# Replacing side chains on a minibinder for THEYE_A1069

A phenylalanine near the target's C-terminus offers a broad aromatic ring at one edge of a site rich in methionine and glutamine. The target is the nucleoid-associated protein THEYE_A1069 from Thermodesulfovibrio yellowstonii, and the binder is a three-helix minibinder of 74 residues.

Target sequence: MSKKMFGEIMRQAQKIQEEIQKKQEEVKKMTVEATSGGGMVTVQANGAGEIVSIKIDREVVNPDDIEMLEDLVLAAVNEAIKRAHELAQSEMAKVSMPFNLPGMPDLSSLFGKL

Starting binder: PEPTVEDAERFAEQLMRQARRTGIFNPQELALFAFVLAAIAMDEGGFSRRYRRLLREFRRLLRRFRRRFRRRRR

A model of the two together, with the target as the first chain:
Amino acid sequence: MSKKMFGEIMRQAQKIQEEIQKKQEEVKKMTVEATSGGGMVTVQANGAGEIVSIKIDREVVNPDDIEMLEDLVLAAVNEAIKRAHELAQSEMAKVSMPFNLPGMPDLSSLFGKL
Amino acid sequence: PEPTVEDAERFAEQLMRQARRTGIFNPQELALFAFVLAAIAMDEGGFSRRYRRLLREFRRLLRRFRRRFRRRRR
Repeated sequence: MSKKMFGEIMRQAQKIQEEIQKKQEEVKKMTVEATSGGGMVTVQANGAGEIVSIKIDREVVNPDDIEMLEDLVLAAVNEAIKRAHELAQSEMAKVSMPFNLPGMPDLSSLFGKL
Repeated sequence: PEPTVEDAERFAEQLMRQARRTGIFNPQELALFAFVLAAIAMDEGGFSRRYRRLLREFRRLLRRFRRRFRRRRR
């Protein structure tokens, strides 16, 4: 591989890394919402998978039935995390990955059995 | 001046550290990591201890990535 071609590949790799980092910072600022119990529990997560708020309706807070509250919180948190990961994946897929340089092998073929 | 194989190996190490910091294996980071490793191999630089370590880490990450996506497709 020529010294010039190797340099071009590495500069392209650096540019792509910068675009990935930029998108990750954007995604961390985005939020998703999930509810359970018909809206009795509402959970928000950001695109980094962090829970940023939990709101619980007073009607579901019953000392004689804490198991229901626990189930509703668990359901909403799990769904919020799932939606956060889906958001992050969808947004990250928008980053251009132009690996079509002359002489570069198909990456799946090169690293498929590694 | 043009980047060297050692520069590319350091860059690959940086990519791996960033992926570990976020705790998320995403296809874009893996593809970029593989792209850099492939470029190093094509430039006859794939025999250093650093490169072999990076390749071992890539294989580990790729196995975890394949397990996650195979379960999801079901």

All structures and binding effects here are model predictions, and experiments might show otherwise. In each step, a script makes replacements in the parent, the best binder so far. They carry forward only if the prediction improves.

## Step 1: Phe35→Pro + Leu37→Phe

Problem: What do Phe35→Pro + Leu37→Phe do in the binder's central helix, helix 2?

Solution: They are predicted to diminish binding greatly, leaving no reliable bound structure. The parent's Phe35 nestles among target Ile9, Ala13, Phe99, Met104 and Leu107, while its Leu37 meets target Phe111. Proline removes a large ring and probably distorts the helix, though the two replacements cannot be separated.

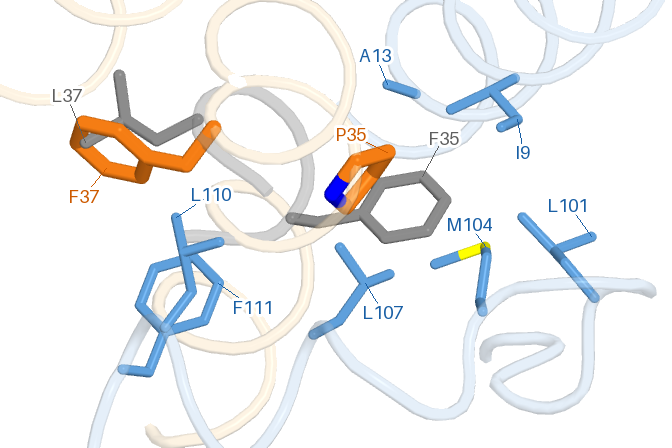
Phe35→Pro + Leu37→Phe (old side chains gray, new orange) with target Ile9, Ala13, Met104 and Phe111 (blue). The close-ups each come from a single predicted structure, whose polar contacts are dashed; the text counts only contacts that most of the models share.

## Step 2: Glu2→Ala + Ala31→Leu + Ile40→Met + Phe58→Leu

Problem: How does the binder take these four nonpolar replacements?

Solution: Predicted binding is sharply reduced, and the pose becomes uncertain. Binder Glu2 forms a salt bridge with target Arg11 that alanine cannot make. Binder Ala31 and Phe58 lie against target Phe99 and Phe111 respectively, so leucine may crowd the first spot and underfill the second.

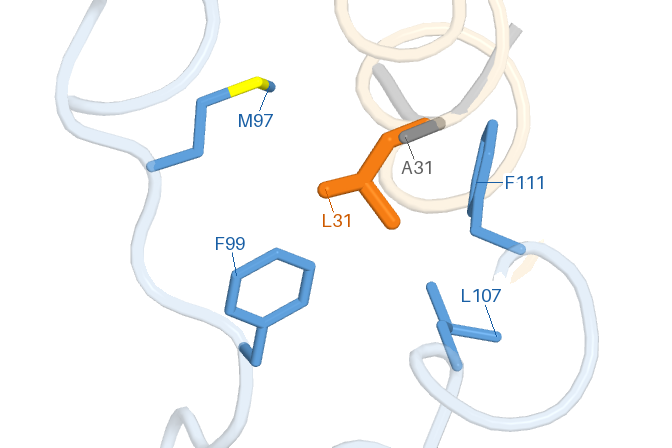
Ala31→Leu with target Met97, Phe99, Leu107 and Phe111.

## Step 3: Gln18→Tyr + Phe35→His + Asp43→Glu + Arg59→Phe

Problem: What follows from these changes across all three helices?

Solution: The set is predicted to be strongly deleterious, with no dependable complex. Histidine keeps a ring at binder position 35 but brings polar nitrogens into a greasy pocket. Tyrosine may also disturb the hydrogen bonds from binder Gln18 to target Gln17 and Gln21.

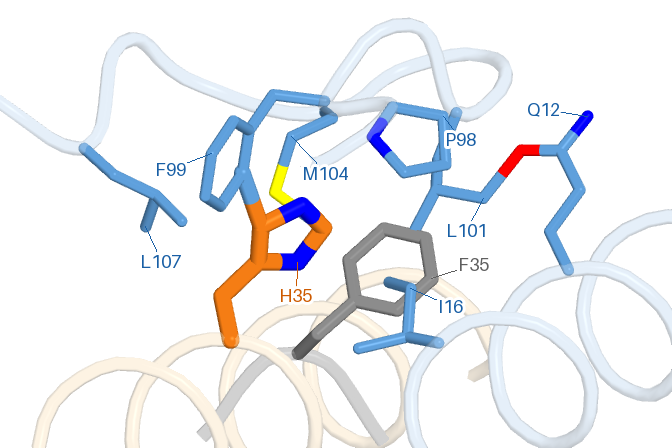
Phe35→His with target Ile16, Phe99, Leu101 and Met104.

## Step 4: Ala8→Lys + Gln18→Pro + Asp43→Ala + Arg66→Asp

Problem: How do three charge changes and a proline fare?

Solution: They are expected to reduce affinity greatly, and the binder's placement is unclear. Binder Ala8 sits against target Phe6 and Met10, an unlikely home for a long, charged lysine. Proline at position 18 could also disrupt helix 1.

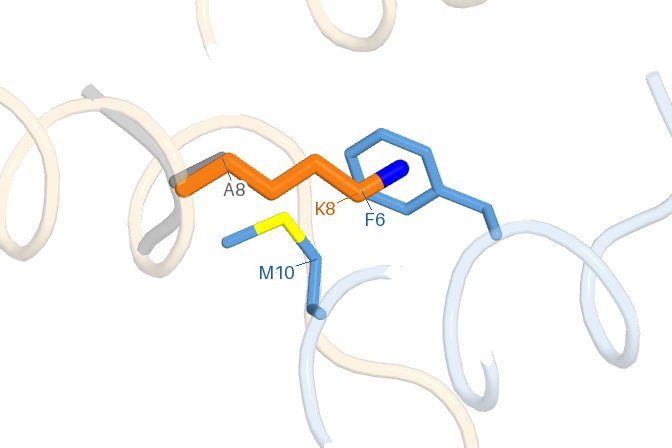
Ala8→Lys, laid onto the parent's pose, with target Phe6 and Met10.

## Step 5: Val5→Ile + Gln28→Glu

Problem: Do Val5→Ile + Gln28→Glu, both modest changes in shape, matter?

Solution: Predicted binding is greatly reduced, and no trustworthy pose emerges. Binder Val5 only grazes target Phe6, whereas binder Gln28 rests among target Ile20, Met92 and Met97. A charge there might be costly in this parent, but the contacts do not establish the cause.

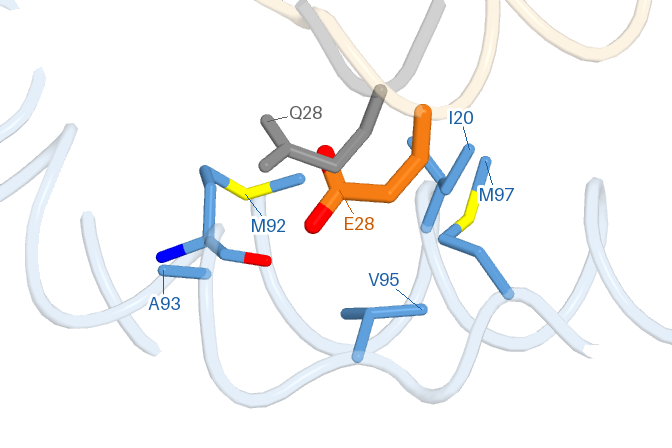
Gln28→Glu, laid onto the parent's pose, with target Ile20, Met92 and Met97.

## Step 6: Glu29→Pro + Asp43→Ser

Problem: What happens when Glu29→Pro + Asp43→Ser remove two acids from helix 2?

Solution: The pair is predicted to boost binding, and both replacements enter the parent. Binder Pro29 gives up glutamate's hydrogen bond to target Gln24 and only brushes that residue and Ile20. Binder Ser43 keeps the contact with target Phe6, now without a charge beside the ring.

Elsewhere, binder Phe25 gains target His85, binder Asn26 meets target Met92, and binder Gln28 hydrogen-bonds to that methionine's backbone. Contacts from binder Met42 to target Pro105 and binder Arg59 to target Leu114 disappear. Proline is often comfortable in a helix's first turn and may steady the preceding loop, but neither replacement is tested alone.

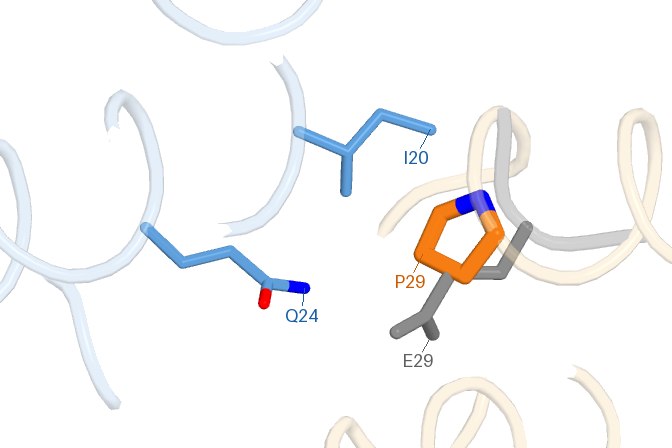
Glu29→Pro with target Ile20 and Gln24.

## Step 7: Ala8→Leu + Gln18→Leu + Phe35→Asp + Phe69→Met

Problem: How does the new parent respond to an aspartate and three nonpolar replacements?

Solution: The combination is predicted to be highly deleterious and yields no convincing pose. Binder Phe35 is now surrounded by target Ile9, Ala13, Pro98, Leu101, Met104 and Leu107. Aspartate would probably leave a cavity and bury an unpaired charge, although the other replacements may contribute.

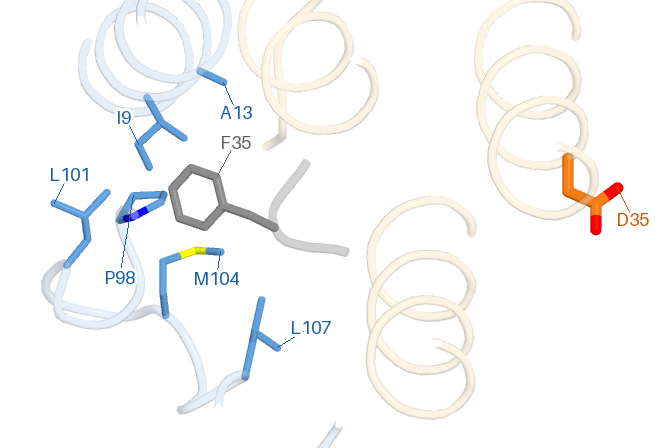
Phe35→Asp, laid onto the parent's pose, with target Ile9, Ala13, Leu101 and Met104.

## Step 8: Gln28→Glu + Ala31→Leu + Met42→Ala + Phe65→Tyr

Problem: What if two earlier replacements return alongside Met42→Ala + Phe65→Tyr?

Solution: This is expected to reduce affinity severely, and the bound arrangement is unresolved. Binder Ala31 fits against target Phe99 and Phe111, where leucine may lack room. At binder position 42, alanine lacks methionine's reach toward target Met1, Gly103 and Met104.

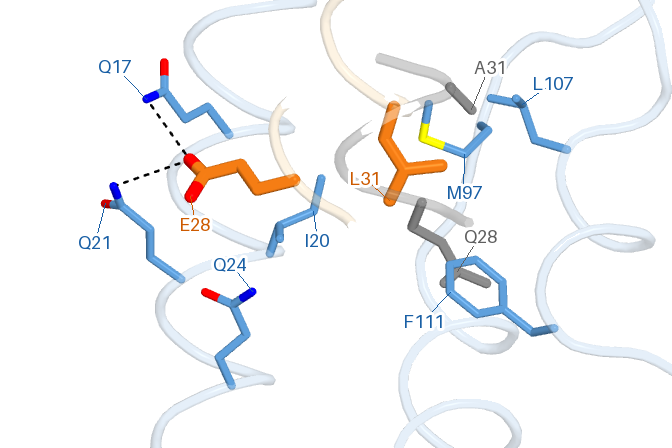
Ala31→Leu + Gln28→Glu with target Ile20, Met97, Leu107 and Phe111.

## Step 9: Glu2→Lys + Ala39→Thr + Phe65→Tyr + Arg68→Tyr

Problem: What comes of a charge reversal and three new hydroxyl groups?

Solution: Predicted binding is much reduced, with no reliable pose to inspect. Binder Lys2 could repel target Arg11, the glutamate's former partner. Threonine adds branching where binder Ala39 meets target Met104, and replacing binder Arg68 puts its hydrogen bond to target His85 at risk.

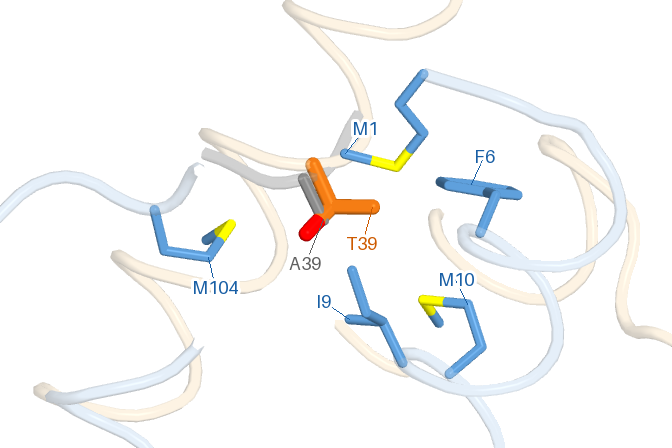
Ala39→Thr, laid onto the parent's pose, with target Phe6, Ile9 and Met104.

## Step 10: Pro3→Met + Phe25→Leu

Problem: How do Pro3→Met + Phe25→Leu fare in the binder's loops?

Solution: They are predicted to diminish binding. Binder Met3 keeps proline's contact with target Met10 and trades target Gly7 for Gln14. Binder Leu25 retains both the contact with target His85 and a backbone hydrogen bond to target Gln89. Such similar contacts do not explain the decline.

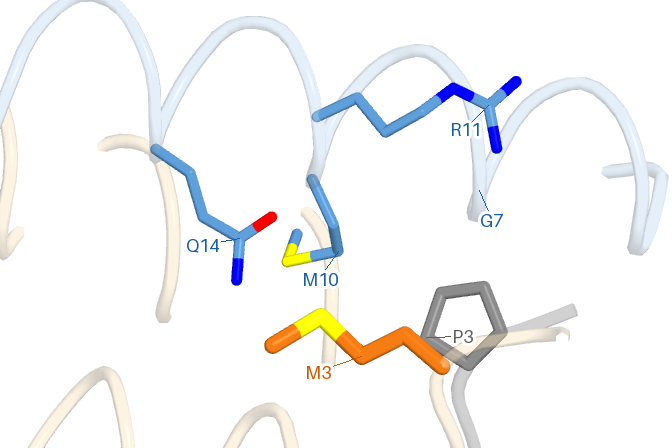
Pro3→Met with target Gly7, Met10, Arg11 and Gln14.

## Step 11: Ala8→Gly + Gln28→Glu + Phe65→Tyr + Phe69→Leu

Problem: What do Gln28→Glu + Phe65→Tyr do when two other side chains shrink?

Solution: The set is predicted to be roughly neutral, so the parent stays. Binder Glu28 remains among target Ile20, Met92 and Met97 but loses the hydrogen bond. Binder Gly8 only skims target Phe6 and Met10, and binder position 69 lets go of target Leu114.

In possible compensation, binder Tyr65 hydrogen-bonds to the backbone of target Phe111, binder Ile40 engages target Phe6, and binder Met42 forms a backbone hydrogen bond with target Met1. Neither Glu28 nor Tyr65, then, is always damaging.

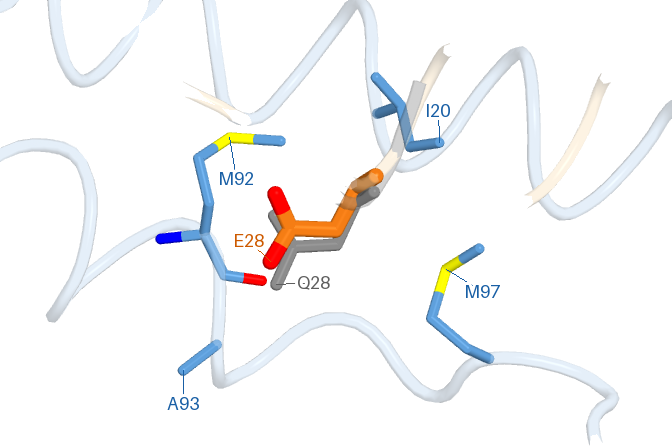
Gln28→Glu with target Ile20, Met92, Ala93 and Met97.

## Step 12: Thr4→Glu + Phe11→Ile + Pro27→Asp + Gln28→Met

Problem: What is the effect of these changes in the binder's N-terminal half?

Solution: They are predicted to diminish binding steeply, leaving the pose in doubt. Binder Pro27 touches target Phe111 and Leu114, probably poor company for aspartate. Isoleucine may also cover less of target Ala13, Gln14 and Gln17 than binder Phe11 does.

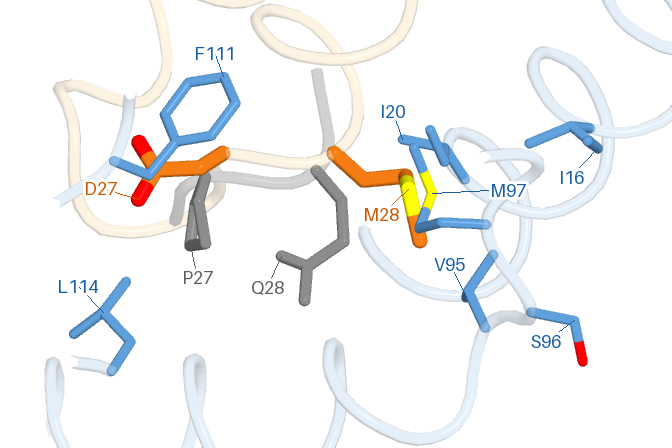
Gln28→Met + Pro27→Asp, laid onto the parent's pose, with target Ile20, Met97, Phe111 and Leu114.

## Step 13: Phe25→Ile + Leu32→Asn

Problem: Where do Phe25→Ile + Leu32→Asn take the design?

Solution: Predicted binding is greatly reduced, and the model cannot place the binder with confidence. Binder Leu32 lies along a target helix at Ala13, Ile16, Gln17 and Ile20. Asparagine is similar in size, but burying its amide there is probably costly. Losing the ring at binder position 25 may add to this.

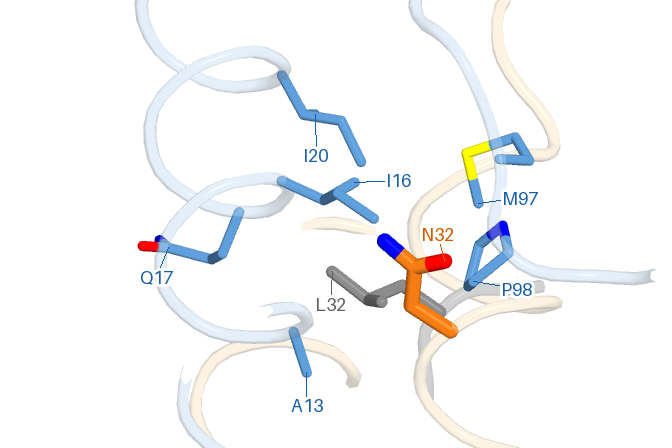
Leu32→Asn, laid onto the parent's pose, with target Ala13, Ile16, Gln17 and Ile20.

## Step 14: Pro27→Ala + Gln28→His + Leu30→Ile + Phe35→Arg

Problem: How does helix 2 handle these four replacements at once?

Solution: They are expected to reduce affinity dramatically, and no credible complex results. Arginine puts a long, charged chain where binder Phe35 fills a nonpolar pocket, a plausible cause. Binder Pro27 and Leu30 both contact target Phe111, so that patch may suffer too.

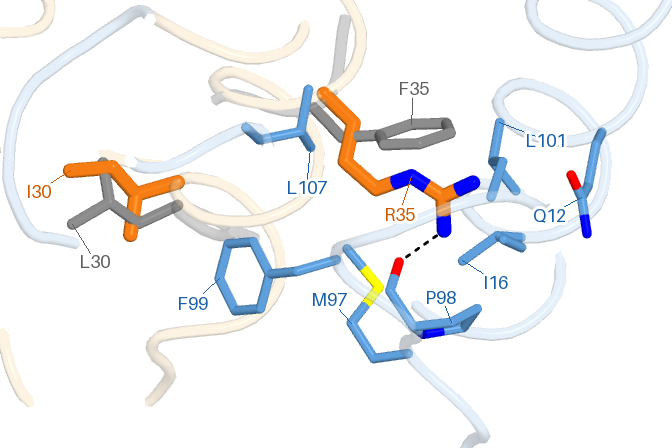
Phe35→Arg + Leu30→Ile with target Ile16, Phe99, Leu101 and Leu107.

## Step 15: Phe25→Pro + Ala31→Glu + Ala39→Val + Phe69→Glu

Problem: What happens when these two phenylalanines and two alanines are exchanged?

Solution: The result is predicted to be severely deleterious, with an uncertain pose. The glutamates take over binder positions facing hydrophobic target residues: Phe99 and Phe111 for position 31, Leu114 for position 69. Valine, less suited to helices than alanine, could also crowd target Met104.

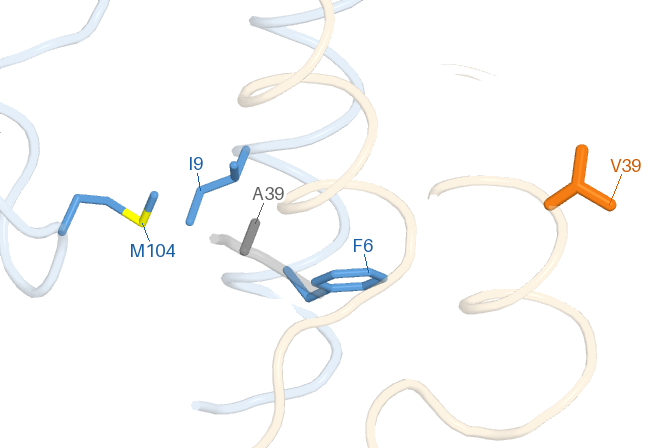
Ala39→Val, laid onto the parent's pose, with target Phe6, Ile9 and Met104.

## Step 16: Phe11→Leu + Met42→Ile + Phe65→Arg + Arg68→Pro

Problem: How do two hydrophobic swaps combine with arginine and proline in helix 3?

Solution: Predicted binding is reduced. Binder Leu11 keeps phenylalanine's partners and adds target Met10, but binder Ile42 scarcely reaches target Met1 and Met104. Binder position 65 loses target Phe111 and Leu114, and position 68 loses its hydrogen bond to target His85. Other contacts come and go, but a looser grip by helix 3 is one reasonable explanation.

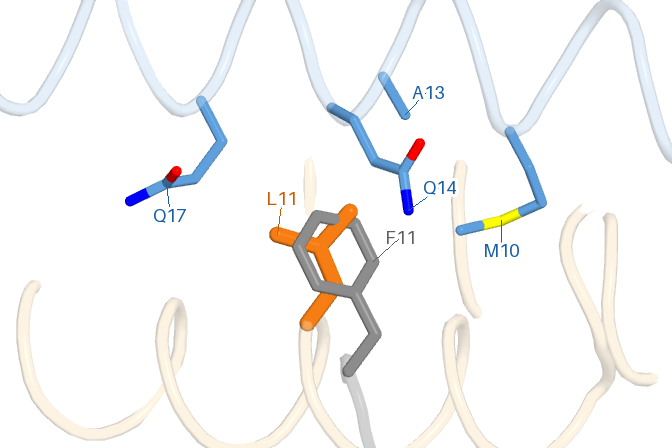
Phe11→Leu with target Met10, Ala13, Gln14 and Gln17.

## Step 17: Ile24→Phe + Asn26→Ser + Phe65→Tyr + Arg72→Phe

Problem: What do these two loop replacements and two in helix 3 bring?

Solution: They are expected to enhance affinity, and all four join the parent. Two positions without steady contacts now have them: binder Phe24 reaches target Gln24, Val27 and Ala48, and binder Phe72 leans on target His85. Binder Ser26 keeps target Met92, while binder Tyr65 keeps target Phe111 but not Leu114. Binder Leu32 also gains target Phe99. The added rings plausibly help by burying more surface, though no replacement is isolated.

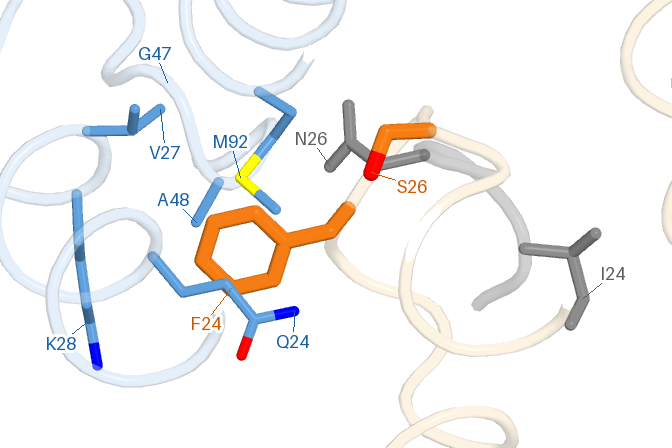
Ile24→Phe + Asn26→Ser, with the old binder laid onto the new pose, beside target Gln24, Val27, Ala48 and Met92.

## Step 18: Thr4→Lys + Ala31→Lys + Phe35→Met + Ile40→Ser

Problem: How does this parent respond to two lysines, a methionine and a serine?

Solution: The set is predicted to diminish binding greatly. Binder Met35 touches target Ala13 and Ile16, losing the ring's contacts with target Ile9, Phe99, Leu101 and Met104. Binder Lys31 still meets target Phe99 and Phe111, but brings a charge. Despite some new contacts, binder Glu2 loses its salt bridge and binder Phe24 loses target Gln24 and Val27, suggesting that a poorer central fit unsettles the edges.

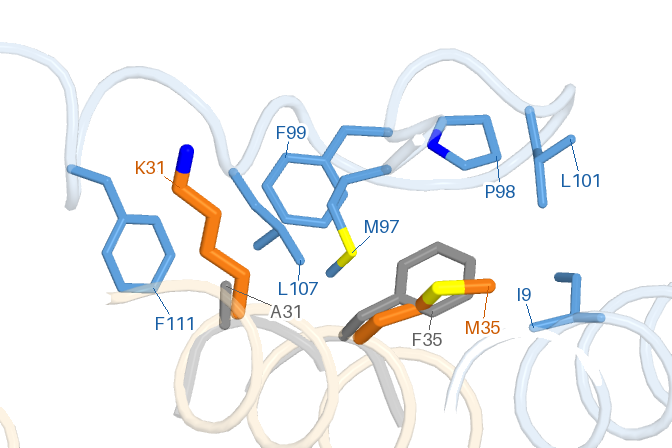
Phe35→Met + Ala31→Lys with target Ile9, Phe99, Leu101 and Phe111.

## What this target wants from a binder

The best design carries Ile24→Phe + Asn26→Ser + Glu29→Pro + Asp43→Ser + Phe65→Tyr + Arg72→Phe, from steps 6 and 17. Its predicted binding is greatly improved over the start, and its interface is modelled with confidence.

Final binder: PEPTVEDAERFAEQLMRQARRTGFFSPQPLALFAFVLAAIAMSEGGFSRRYRRLLREFRRLLRRYRRRFRRFRR

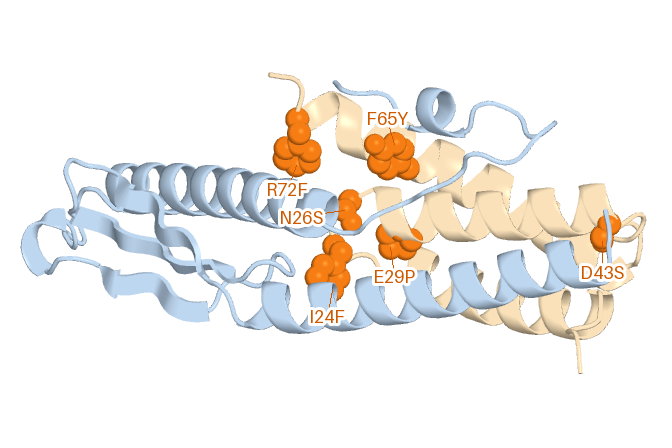
The final complex, with the target pale blue, the binder pale orange and side chains that differ from the start as orange spheres.

The predictions favor a hydrophobic face on binder helix 2: phenylalanine at 35 for the pocket around target Ile9, Phe99 and Met104, leucine at 32 against target Ile16 and Ile20, and a small alanine at 31 beside target Phe99 and Phe111. Binder Pro27, Leu30, Leu62 and an aromatic residue at 65 further cover target Phe111.

Around this center, they favor rings at binder positions 24, 25 and 72, reaching target Val27, Ala48 and His85, along with the binder's Pro29 and Ser43 pair. The best design also keeps binder Phe11 along target Gln14 and Gln17, binder Glu2 paired with target Arg11, and binder Gln28 bonded to the backbone of target Met92, although glutamate at 28 is tolerated in one combination.

They disfavor losing the ring at binder position 35, enlarging 31, putting polar or charged groups on the hydrophobic face, and placing proline deep within a helix. Because every step combines replacements, each single-position preference remains an inference.